Biochemist: The target is HypA from Eubacteriales, a hydrogenase maturation factor. Where is the binding site?

Structural biologist: It spans HypA's amino-terminal helix, a further helical stretch and a strand near the carboxyl end. All structures here are computed, as is every verdict on whether binding rises, falls or holds.

Biochemist: The target sequence is: MHELSITEHLLEYCLTKAAEQNAVKIRSVRLCIGALKGIVPECIQTYLDLLAEGTIAEGMQVQAKILPLKIRCKDCGRNSEISSRQLFCPHCKGLHLQILSGKEFYIDSLEVDIDGNQSLTSDHGME

The starting minibinder, 78 residues long, is: QQVILLGGRLLRNFGGSMVSERNLTPEERRQAREARRDRREFNREFDEIFAQPEAVSIERVREKYPGKLERILRLLRQ

Computed backbone of the complex, before any changes:
């Protein structure tokens, strides 16, 4: 359920921001997701495909970038980039870690189409 | 009929790049500050979502997407 709730709120946010710009279509969203979030981007895409049906976000693609988990060990003072599955200092095996990065979740960008109103500067050609 | 992709992105709410601020124009600096503010606000909203009981999320889906609830539940079982 976690990704469903996240996806619903993500969709509402994107629709609101797109509407503020008078967009007629949302093509994609670029997400930055910290490694500690445990969010599976494919699950977000699956829920989004369903929830966005009938909106300007229908078919919107999720482009996820996973941001590294970086820590400072409080036992030895060293900084490391570590796996979210191995929460210990790789140098001293200490368990007292300060999280420097890896808890992020944000929208980096949206790709949208703006209604340019079929150009009325077209030539006077007959169609 | 032609679809125009303006400037690549019109809604750039968050800047996560390692761009030095001294290399930015005044407009780019303003956009970077706005993106950082939006990112903090967005993160706070999602922290609250992460704290919500699962049942509340189902009720929201039932109210807002009543015609899709059964399809959503089937996806959750896969």
């Amino acid at each position: 359920m976690h990704e469903l709730s996240i996806t619903e709120h993500l969709l509402e946010y994107c629709l609101t921001k797109a509407a503020e710009q008078n967009a007629v279509k949302i093509r994609s969203v670029r997400l930055c997701i910290g490694a500690l979030k445990g969010i599976v981007p494919e699950c977000i895409q699956t829920y989004l495909d369903l929830l966005a049906e009938g909106t300007i976000a229908e078919g919107m693609q999720v482009q996820a970038k996973i941001l590294p988990l970086k820590i400072r060990c409080k036992d030895c003072g060293r900084n490391s980039e570590i796996s979210s599955r191995q929460l210990f200092c790789p140098h001293c095996k200490g368990l007292h870690l300060q999280i420097l990065s890896g808890k992020e979740f944000y929208i980096d960008s949206l790709e949208v189409d703006i209604d340019g109103n079929q150009s009325l500067t077209s030539d006077h050609g007959m169609e | 009929q032609q679809v125009i992709l303006l400037g690549g992105r019109l809604l750039r709410n968050f800047g996560g790049s390692m761009v030095s601020e001294r290399n930015l124009t005044p407009e780019e600096r303003r956009q970077a500050r706005e993106a950082r503010r939006d990112r903090r606000e967005f993160n706070r909203e999602f922290d609250e979502i992460f704290a919500q009981p699962e049942a509340v999320s189902i009720e929201r889906v039932r109210e807002k997407y009543p015609g899709k609830l059964e399809r959503i539940l089937r996806l959750l079982r896969q």

What does Lys64His + Tyr65Glu do to this binder?

Structural biologist: It is predicted to weaken binding. At the end of the second helix, Lys64 originally forms salt bridges with target Glu8 and Glu12, while Tyr65 lies against target Glu8 and Leu51. The variant has no reliable pose, but trading positive charge for negative beside those glutamates is plausibly unfavorable.

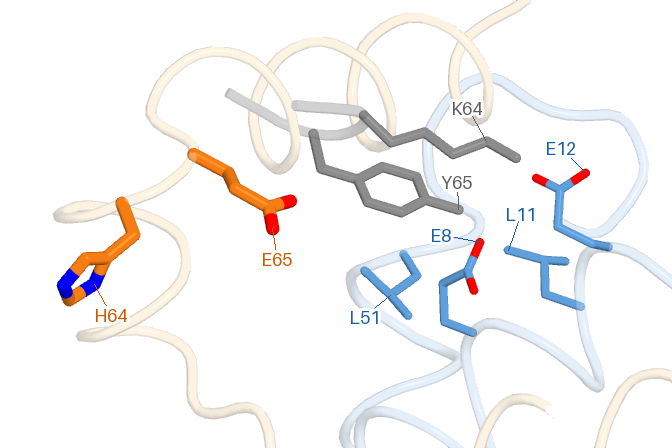
Lys64His + Tyr65Glu laid onto the earlier pose near target Glu8, Glu12 and Leu51, with old side chains gray, new ones orange and target residues blue. Each close-up shows one of several predicted models, with close polar atoms joined by dashes; the discussion ignores those that don't recur across predictions.

Biochemist: And Phe42Gln + Glu45Leu, in the first helix?

Structural biologist: The pair is predicted to strengthen binding greatly and enters the working design. Gln42 keeps the phenylalanine's contacts with target Tyr13, Tyr106 and Ile107, loses Phe105, and hydrogen-bonds to Ile107's backbone. Leu45 rests against target Tyr13, which the glutamate only grazed. Either the polar anchor or the hydrophobic cover could be responsible.

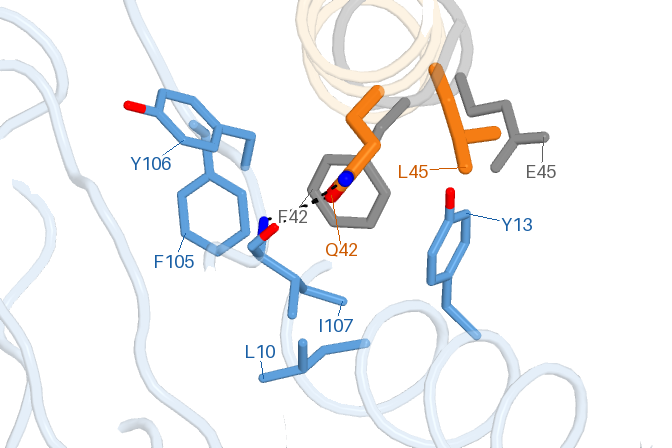
Phe42Gln + Glu45Leu with target Tyr13, Phe105, Tyr106 and Ile107.

Biochemist: What about Gln1Arg + Gln52Asp + Lys64Ile?

Structural biologist: Predicted binding weakens sharply. The terminal Arg1 pairs with target Glu111 but approaches the like-charged target Arg27. Loop residue 52 loses its faint contacts, and Ile64 cannot keep lysine's salt bridges to target Glu8 and Glu12. Several charge changes may contribute.

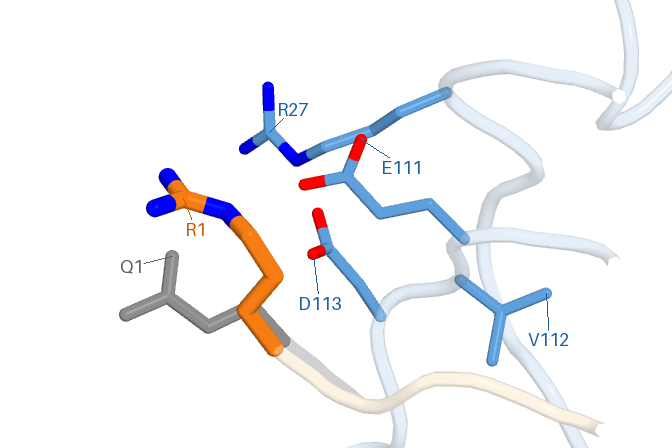
Gln1Arg with target Arg27, Glu111, Val112 and Asp113.

Biochemist: Ile49His, in the first helix?

Structural biologist: That is predicted to weaken binding. Isoleucine sits against target Ser5, Ile6 and His9; histidine adds hydrogen bonds to Ser5 and His9. Perhaps those cannot repay the cost of fitting a bulky polar ring here.

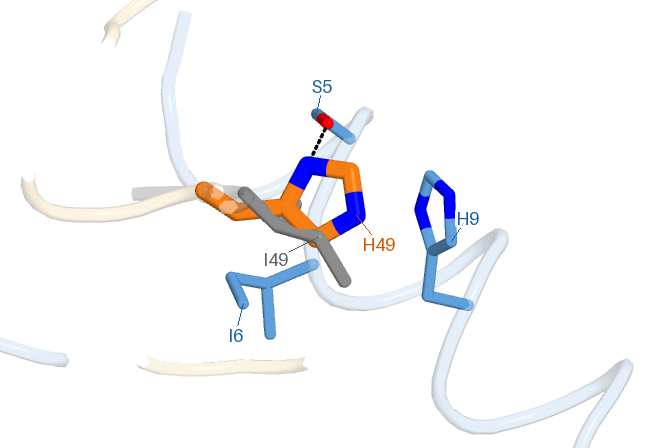
Ile49His with target Ser5, Ile6 and His9.

Biochemist: How does Phe14Tyr + Tyr65Gln + Leu75His fare?

Structural biologist: Binding is predicted to weaken greatly. Loop residue 14 loses a patch including target Arg30 and Leu31, and Gln65 drops tyrosine's hydrogen bond to target Glu8. In the third helix, His75 still meets target Thr46 and Tyr47, but may suit them less than nonpolar leucine.

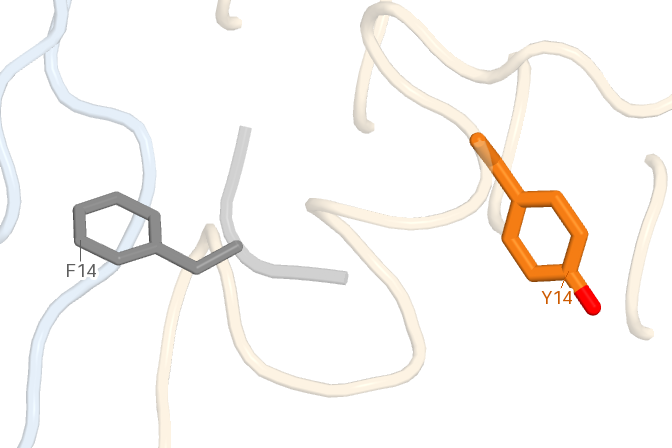
Phe14Tyr, with the old binder laid onto the new pose and no target residue near enough to draw.

Biochemist: And Ile72Val, in the third helix?

Structural biologist: Weaker binding is predicted. Isoleucine reaches target Leu4, Leu50 and Leu51, whereas valine, a carbon shorter, misses Leu51. It may fill this hydrophobic patch less fully in the current design.

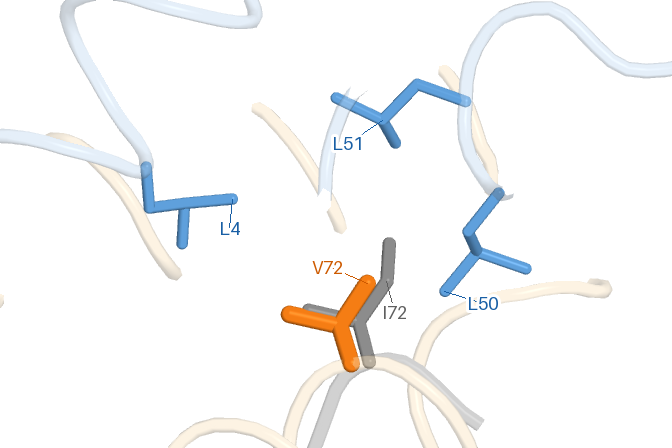
Ile72Val with target Leu4, Leu50 and Leu51.

Biochemist: What comes of Gln2Ala + Phe14Arg + Glu54Leu?

Structural biologist: They are predicted to strengthen binding, so the working design takes all three. In the first strand, Ala2 loses target Ile114 but keeps the backbone hydrogen bond with target Val112. Arg14 gives up the phenylalanine's patch, which therefore seems dispensable. In the second helix, Leu54 settles against target Met1, which glutamate only brushed. That nonpolar match may help, though it is not isolated.

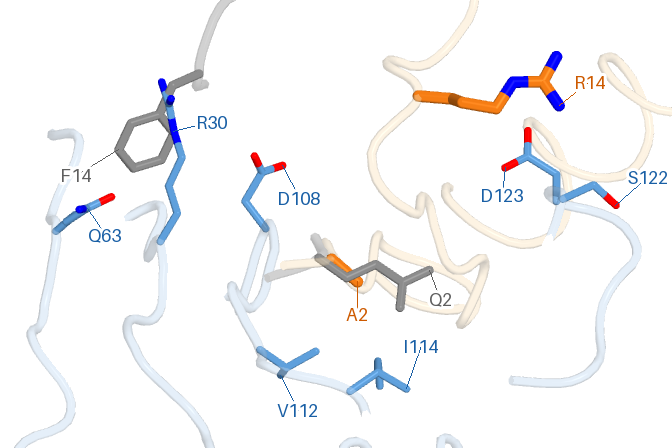
Gln2Ala + Phe14Arg with target Arg30, Gln63, Asp108, Val112 and Ile114.

Biochemist: Phe50Tyr + Arg60His, in the first and second helices?

Structural biologist: This variant is predicted to weaken binding. Tyr50 retains target Ile6 and Ile39 but loses His2, Lys37 and Phe105. His60 offers a hydrogen bond to target Glu8 in place of arginine's salt bridges to Glu8 and Glu12, probably a poor exchange on an acidic surface.

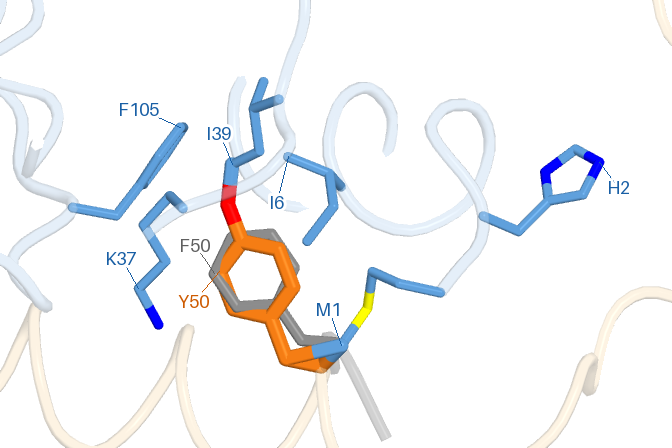
Phe50Tyr with target His2, Ile6, Lys37, Ile39 and Phe105.

Biochemist: What about Ile4Asn + Arg60Lys + Leu75Ser?

Structural biologist: A large weakening is predicted, and the pose shifts. In the first strand, Asn4 loses isoleucine's fit against target Leu110 and Val112, and backbone pairing along that strand comes undone. Lys60 stays positive yet lacks the salt bridges, while little Ser75 leaves target Thr46 and Tyr47. Any of these losses could matter.

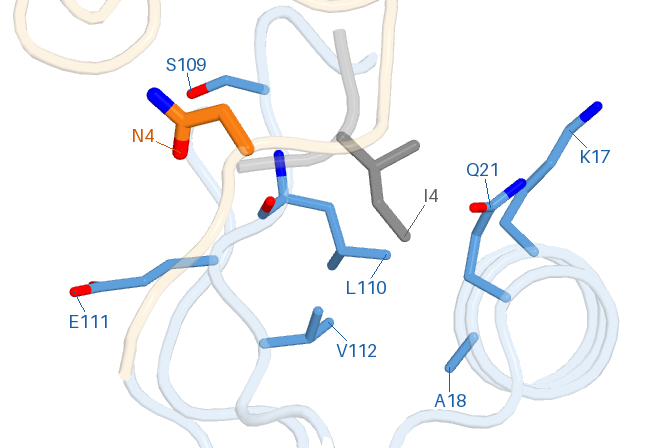
Ile4Asn with target Gln21, Ser109, Leu110, Glu111 and Val112.

Biochemist: And Ile49Ala?

Structural biologist: It is predicted to strengthen binding and joins the working design. Alanine still touches target Ile6 and His9, and its backbone hydrogen-bonds to target Ser5, as does binder Gln52 now. A small side chain probably lets the helices sit closer, which would also fit the histidine result.

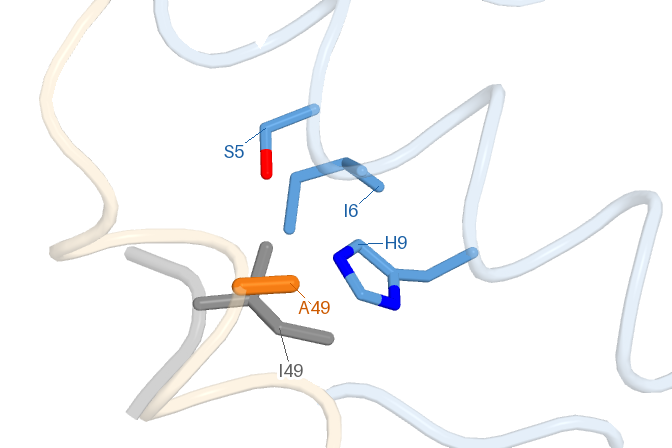
Ile49Ala with target Ser5, Ile6 and His9.

Biochemist: Lys68Gln + Ile72Val?

Structural biologist: Together they are predicted to weaken binding. From its loop, Lys68 hydrogen-bonds to the backbone of target Leu50, Leu51 and Glu53, apparently capping a helix end with positive charge. Neutral glutamine bonds only to Glu53. Val72 also keeps just Leu4 of its target patch, so the cause may be shared.

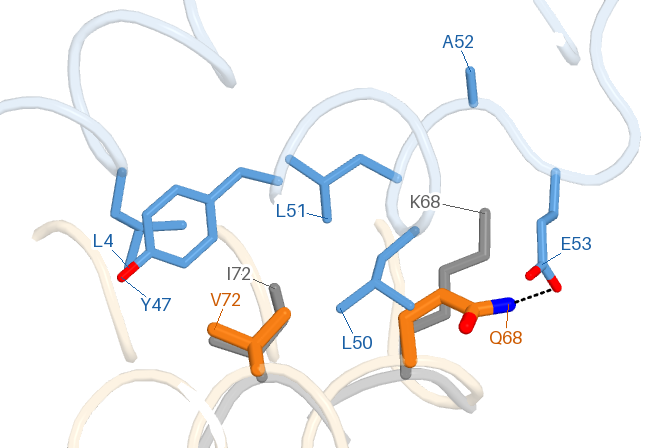
Lys68Gln + Ile72Val with target Leu4, Tyr47, Leu50, Leu51 and Glu53.

Biochemist: How about Arg22Ser + Phe50Ala + Gln52Glu?

Structural biologist: Predicted binding is about the same, and the working design stands. Loop residue 22 has no lasting target contact either way. Ala50 keeps target Ile6 but loses His2 and Ile39, while Glu52 preserves glutamine's hydrogen bonds to target Ser5 and His9.

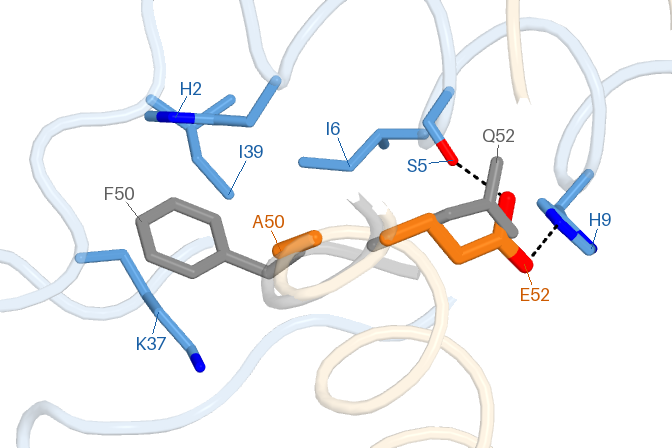
Phe50Ala + Gln52Glu with target His2, Ser5, Ile6, His9 and Ile39.

Biochemist: And Leu5Pro + Phe50Ala?

Structural biologist: Again, binding is predicted to change little, so neither is kept. Strand residue 5 only skims target Asp108 and Ser109, before and after. Ala50 sheds the same contacts as before, suggesting the ring is not essential, although compensation by the accompanying mutations remains possible.

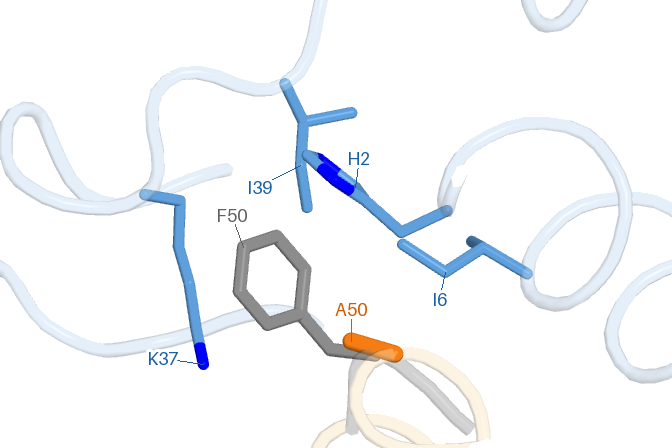
Phe50Ala with target His2, Ile6, Lys37 and Ile39.

Biochemist: What does Arg12Gln + Ser57Pro + Val61Thr do?

Structural biologist: It is predicted to weaken binding substantially. In the second strand, residue 12 swaps contact with target Ile114 for a hydrogen bond to target Tyr106. Pro57 adds target Ser5 to serine's Leu4 contact, and Thr61 bonds to target Glu8 where valine grazed Leu4. These contacts do not explain the drop; proline may distort the second helix.

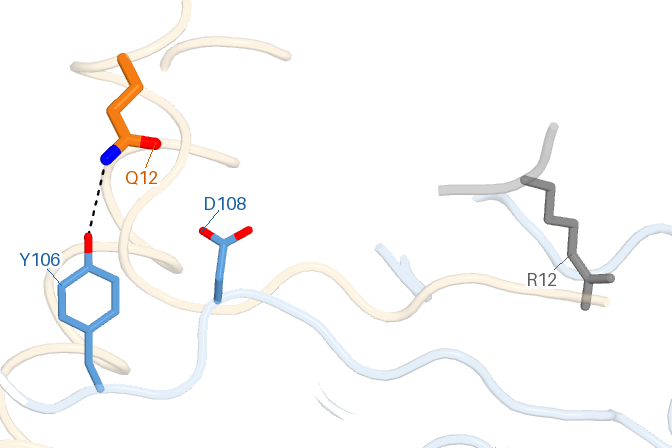
Arg12Gln near target Tyr106 and Asp108, with the old binder laid onto the new pose.

Biochemist: Leu5Thr + Ala49Pro + Ser57Asp?

Structural biologist: Much weaker binding is predicted. Thr5 remains peripheral, and Asp57 loses target Leu4. Pro49's backbone bonds to target His2 instead of Ser5, and binder Gln52 loses its bonds to target Ser5 and His9. Proline, lacking an amide hydrogen, may unsettle this helical turn.

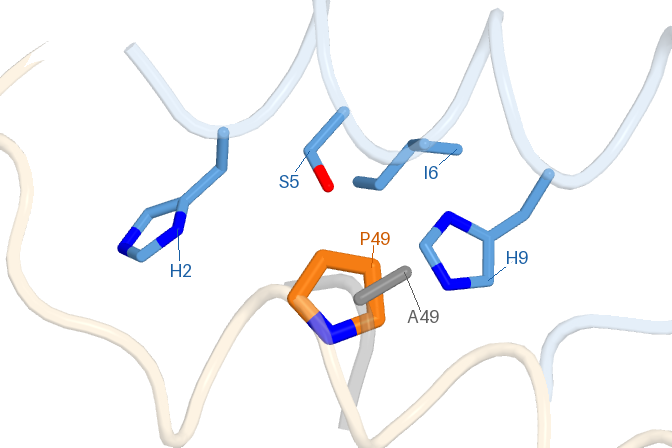
Ala49Pro with target His2, Ser5, Ile6 and His9.

Biochemist: What about Ile72Val alone in the present working design?

Structural biologist: Binding is predicted to hold roughly steady, and isoleucine stays. Valine keeps target Leu4 and Leu50 but loses Tyr47 and Leu51. The contacts do not show why shortening costs less than before; its effect seems to depend on the surrounding design.

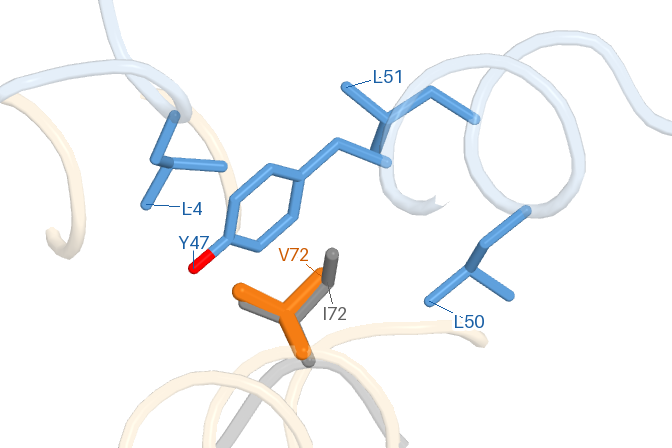
Ile72Val with target Leu4, Tyr47, Leu50 and Leu51.

Biochemist: And Ala49Arg + Arg71Ile?

Structural biologist: The pair is predicted to weaken binding severely. Arg49 hydrogen-bonds to target His9 but loses Ile6, returning bulk to a seemingly tight spot. In the third helix, Ile71 still meets target Leu50 but forfeits the salt bridge to target Glu53. Both could contribute.

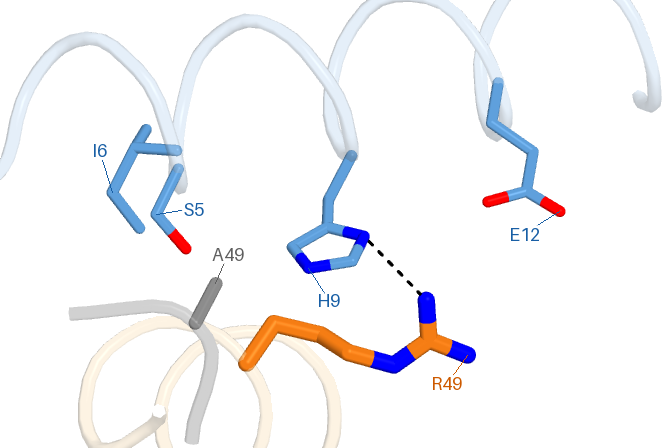
Ala49Arg with target Ser5, Ile6, His9 and Glu12.

Biochemist: How does Asp38Asn + Ser57Glu + Arg60Ser fare?

Structural biologist: Predicted binding weakens. In the first helix, Asn38 loses aspartate's hydrogen bond to target Tyr13. Glu57 touches target Leu4 and Ser5, while Ser60 replaces the salt bridges to target Glu8 and Glu12 with a hydrogen bond to Glu8. The second helix becomes more negative, probably a poor match for those glutamates.

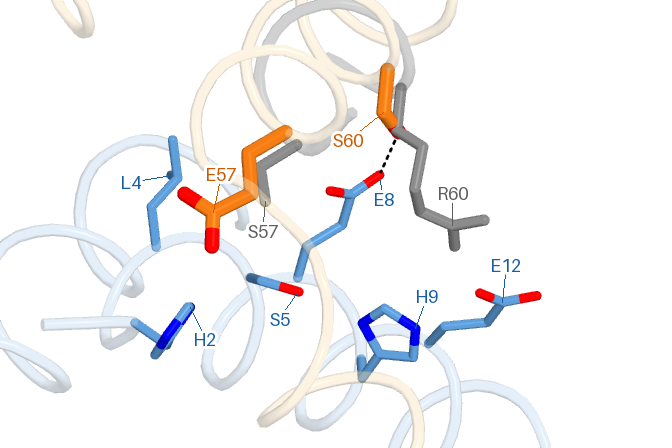
Ser57Glu + Arg60Ser with target Leu4, Ser5, Glu8 and Glu12.

Biochemist: Which design comes out best overall?

Structural biologist: The one carrying Gln2Ala + Phe14Arg + Phe42Gln + Glu45Leu + Ile49Ala + Glu54Leu. It has a confidently modelled interface and is predicted to bind far more strongly than the start.

Its sequence is: QAVILLGGRLLRNRGGSMVSERNLTPEERRQAREARRDRREQNRLFDEAFAQPLAVSIERVREKYPGKLERILRLLRQ

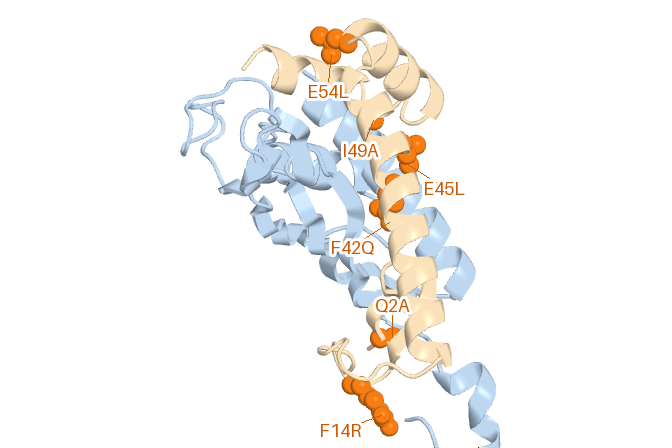
The final complex, with the target pale blue, the binder pale orange and side chains differing from the start as orange spheres.

Biochemist: So what does HypA want from a binder?

Structural biologist: The predictions favor Gln42 with Leu45 around target Tyr13, the glutamine bonding to target Ile107's backbone, and a small alanine at 49 against target Ser5, Ile6 and His9. They favor keeping Arg60 and Lys64 opposite target Glu8 and Glu12, and Lys68 and Arg71 near target Glu53. Nonpolar Ile72 and Leu75 cover the patch of target Leu4, Tyr47 and Leu50, while Ile4 and its neighbors pair with the target's strand. Binder positions 5, 22 and 50 appear more forgiving.

The predictions argue against bulk at 49, proline in the contacting helices, polar residues at 4 and 75, and removing positive charge opposite the target's glutamates, though most of that evidence comes from combined mutations. An added hydrogen bond alone is no promise of stronger predicted binding.